# Substitutions in a nanobody against a DUF2019 protein

The target is a DUF2019 domain-containing protein from Bacteroidota.

Target sequence: MDTMMTKDNIKTKFLIEAIEWGKAIAVGDKKNVNKLHKKIQDLYTKAKELNHTNVFSELLSDPDENVRLWAATFTLKSFPDLAERTLEDLSKLTSITGLSAKTTLDLWRQGMLNLL

Starting nanobody, numbered sequentially: ELQLVESGGGLVQAGGSLTVSCAASGRISDFPGMGWSRQAPGKERELVAVIARSGLTNYADTVKGRFTISRDNAKNTLYLQMNSLKPEDTAMYYCAAPRGGLFGPDYWGQGTQVTVSG

Predicted starting complex, target first:
Amino acid sequence: MDTMMTKDNIKTKFLIEAIEWGKAIAVGDKKNVNKLHKKIQDLYTKAKELNHTNVFSELLSDPDENVRLWAATFTLKSFPDLAERTLEDLSKLTSITGLSAKTTLDLWRQGMLNLL
Amino acid sequence: ELQLVESGGGLVQAGGSLTVSCAASGRISDFPGMGWSRQAPGKERELVAVIARSGLTNYADTVKGRFTISRDNAKNTLYLQMNSLKPEDTAMYYCAAPRGGLFGPDYWGQGTQVTVSG
């Protein structure tokens, strides 16, 4: 469907996809992890095209740690200090999300993060 | 699509050492990061070590000081040296090449079993 996505539509799709991505990671569902990663990345690309990337900064305190991980990652370019603090806080978790947050932050600081 | 094949698993006594390897079908220097995860029966998969293109490494707290991740870009091979192994380290070990640092979007292998007895 060739419909202009609203900020709210982007937010809703992102929440669903990030939560499901986290479930797929937890059970080792490689195919679904890869599919959802692509969907989330495509959504960020569309948000950039539509100038709606500020929606991700609104999700840095979401109760789901996977939502916070992706939202902080997508906030790095626009609000680096806030996004970095969010990733630092996430890195304290003993889950896969915690190690992923630590790795993402380190790659960003080295100029090697290619999700953005 | 990059293919990753793990090898080097086996049975080892508690306190022992083992190195697992991950052979890649493409240039691993082109990826911003690579890593190792593991999954024990009945448990959730956990990420244990990552190495960035720069050589910067990160480890899960459960393995810090015992495990060392490394890579050989000329051989397109990722390694995990595991020392002071514990029965709790028993798991299927998977390598992954997550795009951009987030875990595992496009590539991870079939795994290699590490079993620590005693």

All structures and binding effects described here are computed, not measured.

## S54N, G100S, G101V and F103L

Binder S54 in CDR2 grazes target Q110. In CDR3, G100 and G101 brush target L107 and L113, and F103 rests against target I25. What follows from S54N, G100S, G101V and F103L?

Prediction: The mutant is about level with the starting design, which remains the incumbent, or best so far. N54 hydrogen-bonds to target Q110 and meets M112, while L103 meets target L115 and makes a backbone hydrogen bond to H37. V101 finds no steady partner, and the new contacts bring no net advantage.

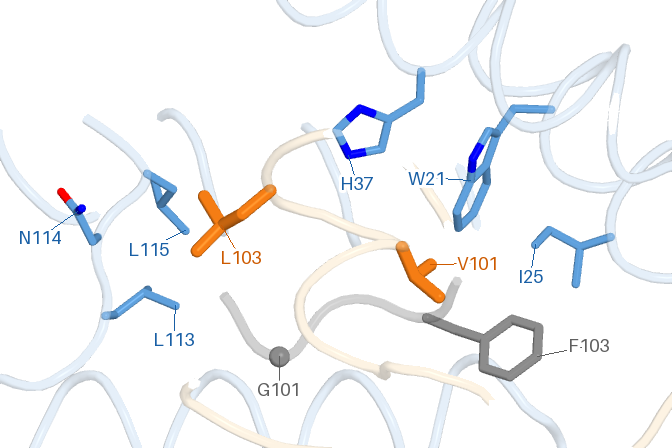
F103L and G101V near target I25, H37 and L115, with the old binder overlaid on the new pose (old side chains gray, new orange, target blue). Here and below, any dashes link polar atoms that lie close in one sampled model; only those that persist from model to model count as bonds in the text.

## S54Q and D106T

Binder S54 only skims target Q110, as CDR3's D106 does target K30 and N34. Do S54Q and D106T matter?

Prediction: Expected binding is essentially unchanged, and the incumbent stays. Q54 reaches target M112, and T106 makes a backbone hydrogen bond to target N34. Framework gains at target A26 and V27 may be offset by lost packing at I25 and G28.

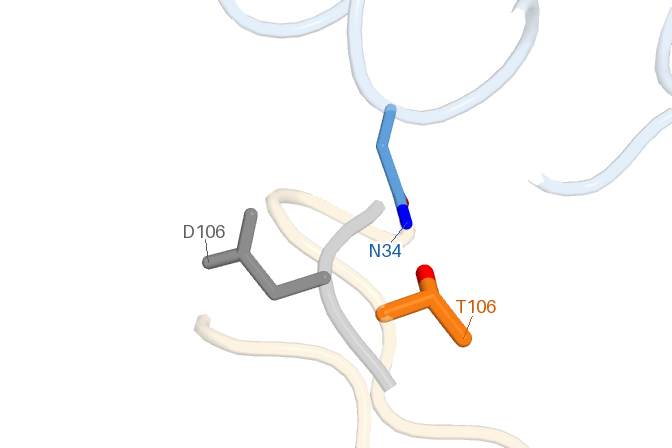
D106T beside target N34.

## S54W and F103Y

S54W adds a large ring near target Q110, and F103Y adds a hydroxyl to the ring lying against target I25. How does this mutant fare?

Prediction: It comes out behind. No reliable pose emerges, so crowding is only a possible explanation.

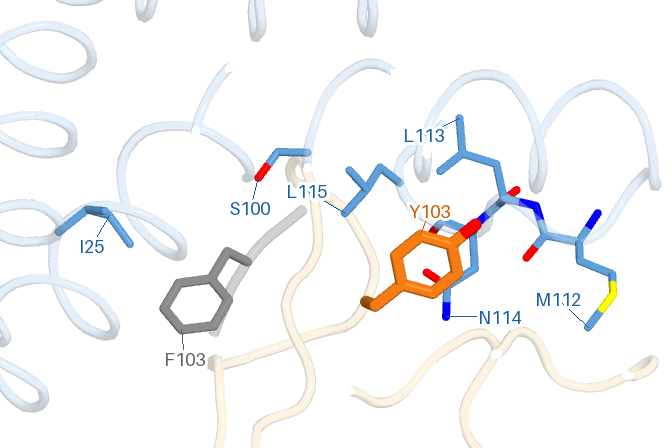
F103Y overlaid on the earlier pose, near target I25 and S100.

## R53K and L56R

In CDR2, R53 leans on target M112, and L56 lacks a steady partner. What do R53K and L56R achieve?

Prediction: The result is roughly a tie, so neither is kept. K53 retains target M112, and R56 forms a salt bridge with target D106. The framework gains target A26 while F103 loses target I25, so the changes may cancel.

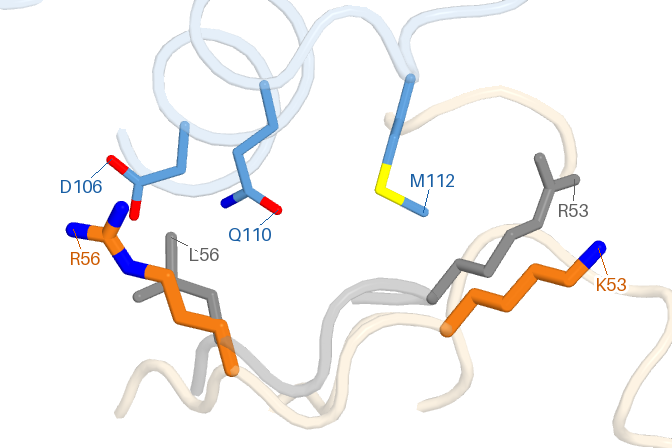
L56R and R53K with target D106, Q110 and M112.

## S54N, G100S, G101V and P105A

Binder S54, G100 and G101 touch the target only lightly, while CDR3's P105 has a backbone hydrogen bond to target N34. What happens with S54N, G100S, G101V and P105A?

Prediction: This mutant comes out ahead and becomes the incumbent. Hydrogen bonds join N54 to target Q110, S100 to target H37, and N58 to target T103. V101 settles against target L113, although R53 and F103 lose their packing. The first mutant shared three of these substitutions and only tied, suggesting that removing the rigid proline, keeping F103, or both lets the loop seat better.

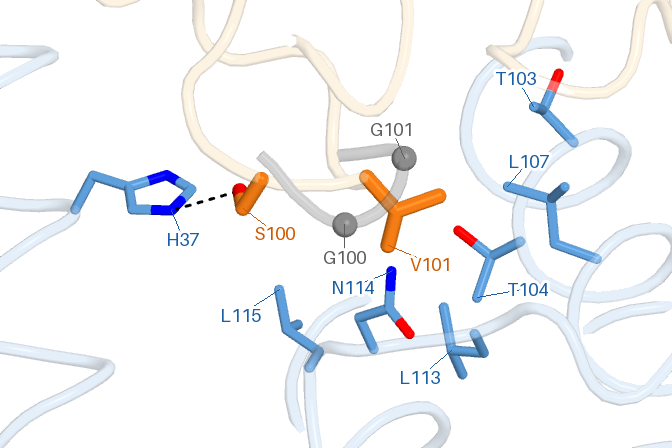
G101V and G100S near target H37, L113 and L115.

## N54M, L56N, G104L and D106W

Binder N54 hydrogen-bonds to target Q110, and L56 lies against target D106. In CDR3, G104 skims target V33 and H37, and the binder's own D106 holds target N34. How do N54M, L56N, G104L and D106W compare?

Prediction: A far weaker binder is expected, with no dependable pose. Methionine cannot reproduce the amide's hydrogen bond, and leucine may not fit where glycine did, but no single cause is isolated.

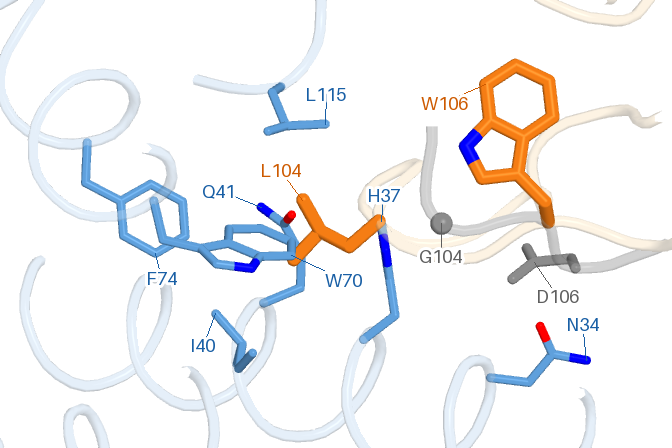
G104L and D106W overlaid on the earlier pose, near target N34, H37 and W70.

## L56Y, N58G, Y59S and D106W

In CDR2, L56 touches target D106, N58 hydrogen-bonds to target T103 and D106, and Y59 grazes target L99. Binder D106 contacts target N34. What comes of L56Y, N58G, Y59S and D106W?

Prediction: The mutant falls far behind and cannot be placed reliably. Losing the N58 amide is a plausible cause, as is D106W, which the previous mutant shares.

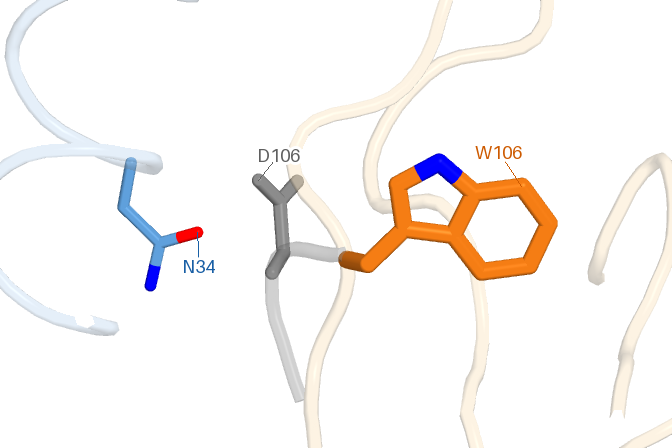
D106W overlaid on the earlier pose, beside target N34.

## G33L and L102I

G33 in CDR1 has no steady contact, while L102 in CDR3 nestles against target L69, W70 and T104. What is the effect of G33L and L102I?

Prediction: The pair is expected to give a stronger binder and is carried forward. L33 reaches target T103, and I102 sits against target W21, W70 and T73. Added nonpolar surface, a better fit against the tryptophans, or both could be responsible.

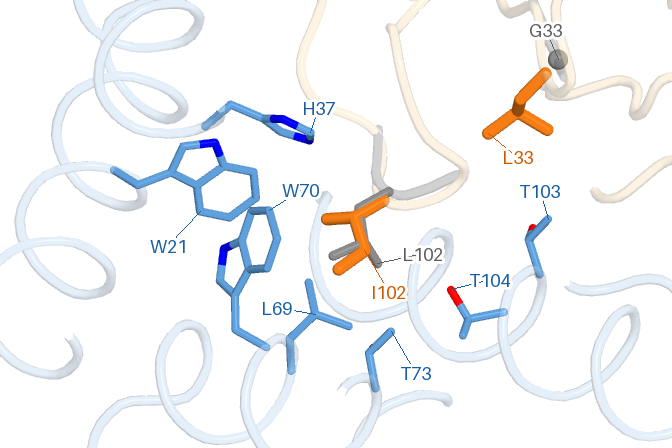
L102I and G33L with target W21, W70, T73 and T103.

## A52W

The methyl group of CDR2's A52 meets target L107. What does A52W do alone?

Prediction: It puts the mutant far behind, without a trustworthy pose. Alanine already reaches the target helix, so there is probably no room for an indole ring.

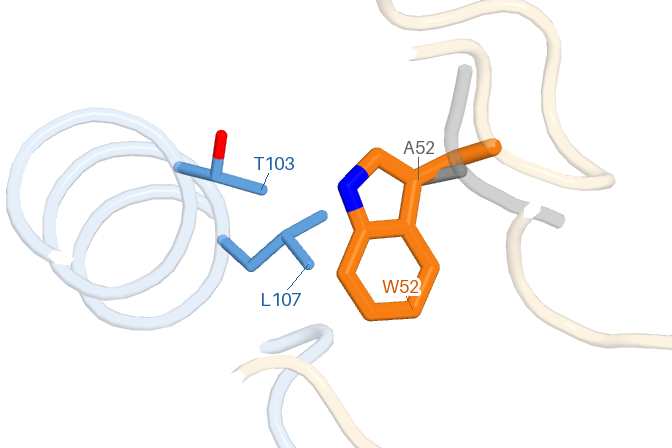
A52W near target T103 and L107.

## S100T, I102F, F103A and Y107V

In CDR3, S100 hydrogen-bonds to target H37, and I102 touches target W21, W70 and T73. F103 brushes target I25, and Y107 target K30. Where do S100T, I102F, F103A and Y107V leave the design?

Prediction: It trails the incumbent. T100 loses the hydrogen bond, and F102 meets target T104 instead of the tryptophans. A103 and V107 offer little contact. The bulkier residues at 100 and 102 may displace the loop.

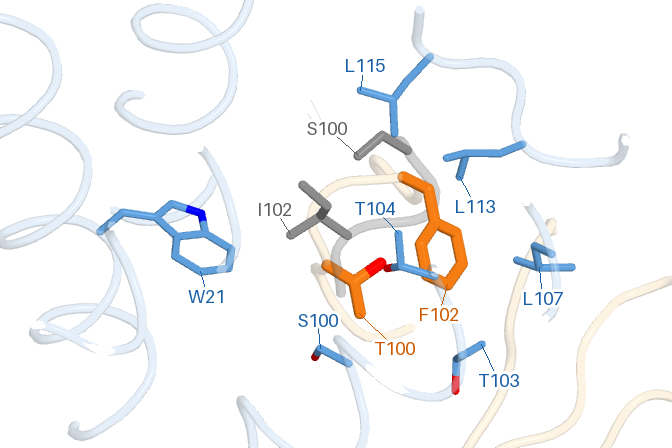
I102F and S100T near target W21, T104 and L115.

## N58Q, R99S, S100D and F103G

Binder N58 hydrogen-bonds to target T103 and D106, and S100 to target H37. In CDR3, R99 has no steady partner and F103 only glancing ones. What about N58Q, R99S, S100D and F103G?

Prediction: This is expected to be a much weaker binder, and its pose is uncertain. Changing the reach or charge of the hydrogen-bonding side chains may spoil their pairing.

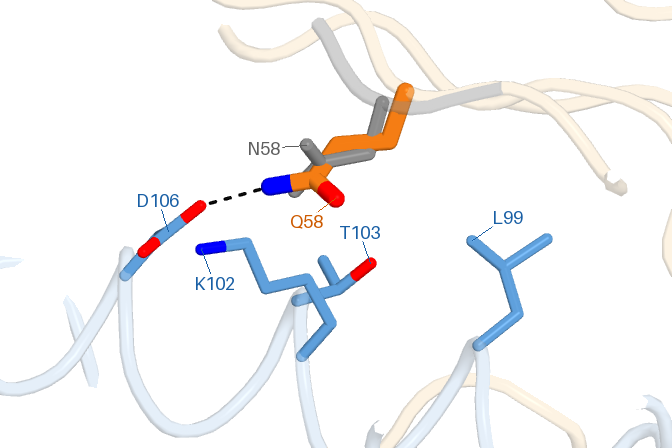
N58Q with target L99, K102, T103 and D106.

## A52G, Y59D, I102M and D106R

Binder A52 touches target L107, Y59 skims target L99, I102 meets the target's W21 and W70, and binder D106 bonds to target N34. How do A52G, Y59D, I102M and D106R perform?

Prediction: Together they come out behind. M102 extends its contacts to target H37 and L69, but G52 gives up target L107 and R106 loses the backbone bond to target N34. These losses may outweigh the wider packing.

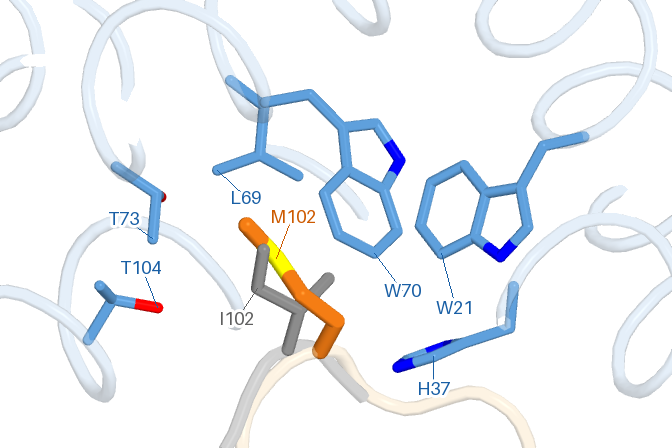
I102M among target W21, H37, L69, W70 and T73.

## P32L and P98S

Neither P32 in CDR1 nor P98 in CDR3 steadily touches the target. Do P32L and P98S change anything?

Prediction: The mutant moves ahead and takes over as incumbent. L32 only grazes target L107 and L113, and S98 has no steady contact, yet V101 gains target T104 and I102 gains target L69. Replacing the prolines may act indirectly, letting the loops settle.

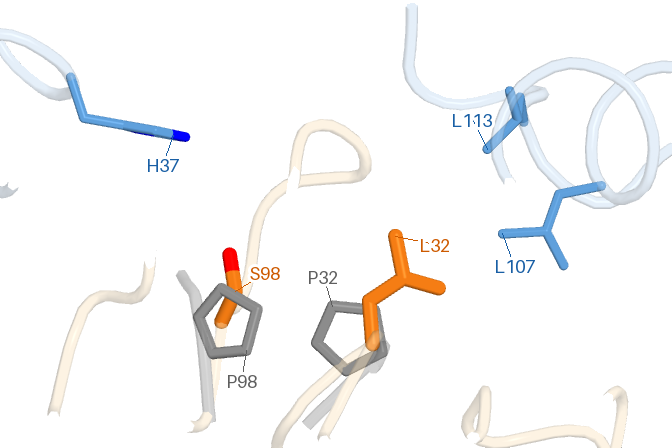
P32L and P98S with target H37, L107 and L113.

## N58K and Y59F

Binder N58 lies against target K102 and hydrogen-bonds to T103 and D106, while Y59 brushes target L99. What results from N58K and Y59F?

Prediction: A far weaker binder is expected. K58 forms a salt bridge with target D106, but the amide's hydrogen bonds disappear, along with others to target A26, Q41 and Q110. The longer lysine may shift the whole interface, though Y59F is not tested separately.

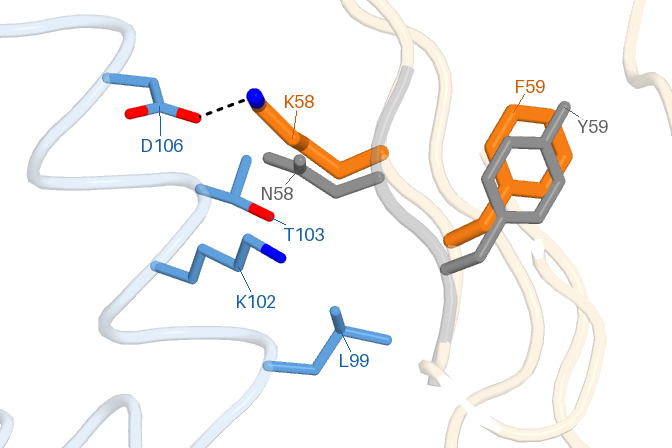
N58K and Y59F with target L99, K102, T103 and D106.

## V101H and D106T

Binder V101 rests on target T104 and L113, and binder D106 makes a backbone hydrogen bond to target N34. How do V101H and D106T fare?

Prediction: The mutant lands behind. T106 keeps that bond and H101 adds target T73 and L115, but A52's packing and hydrogen bonds from S100 to target Q41 and I102 to target H37 vanish. D106T appeared earlier in a tie, so the larger histidine seems the likelier cause.

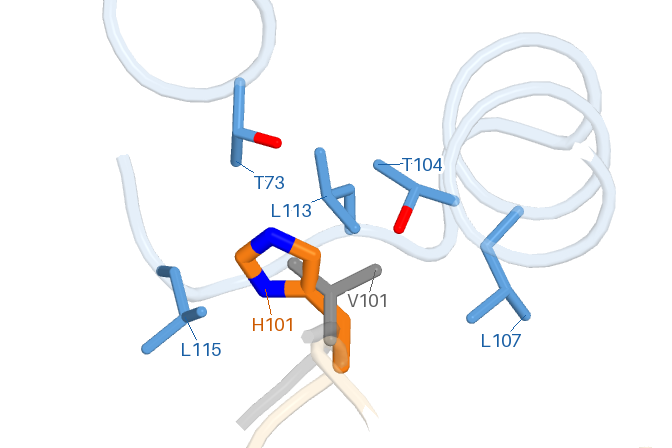
V101H near target T73, T104, L113 and L115.

## F103M

Binder F103 now only skims target W21, I25 and S100. What does F103M do alone?

Prediction: It is expected to make a stronger binder and is kept. M103 lightly touches target W21, I25 and H37. A flexible chain may fit more easily than a ring, but the contacts do not explain the gain.

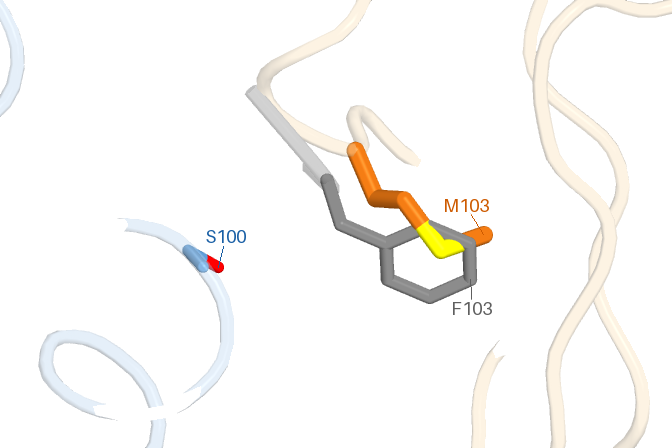
F103M beside target S100.

## P32L, G33L, S54N, P98S, G100S, G101V, L102I, F103M and P105A together

The best design overall carries these substitutions and comes out far ahead of the start in the prediction, with a confidently modelled interface.

Final sequence: ELQLVESGGGLVQAGGSLTVSCAASGRISDFLLMGWSRQAPGKERELVAVIARNGLTNYADTVKGRFTISRDNAKNTLYLQMNSLKPEDTAMYYCAASRSVIMGADYWGQGTQVTVSG

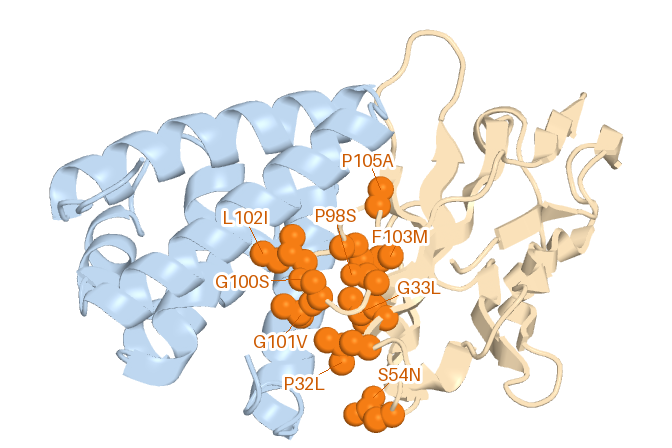
The final complex, with the target pale blue, the binder pale orange and substituted side chains as orange spheres.

Against this target, the predictions favor aliphatic packing: binder I102 against target W21, L69, W70 and T73, V101 against target T104 and L113, L33 against target T103, and a small A52 against target L107. They also favor short polar side chains, with N58 bonding to target T103 and D106, N54 to target Q110, and S100 to target H37 and Q41. Framework R45 and W108 add packing and backbone bonds around target A26 to V33.

In the binder, methionine is preferred to phenylalanine at 103, and replacing loop prolines accompanies gains. The predictions argue against tryptophan at 52 and, less certainly because those substitutions came in groups, against replacing N58 or S100 or placing rings at 101, 102 or 106.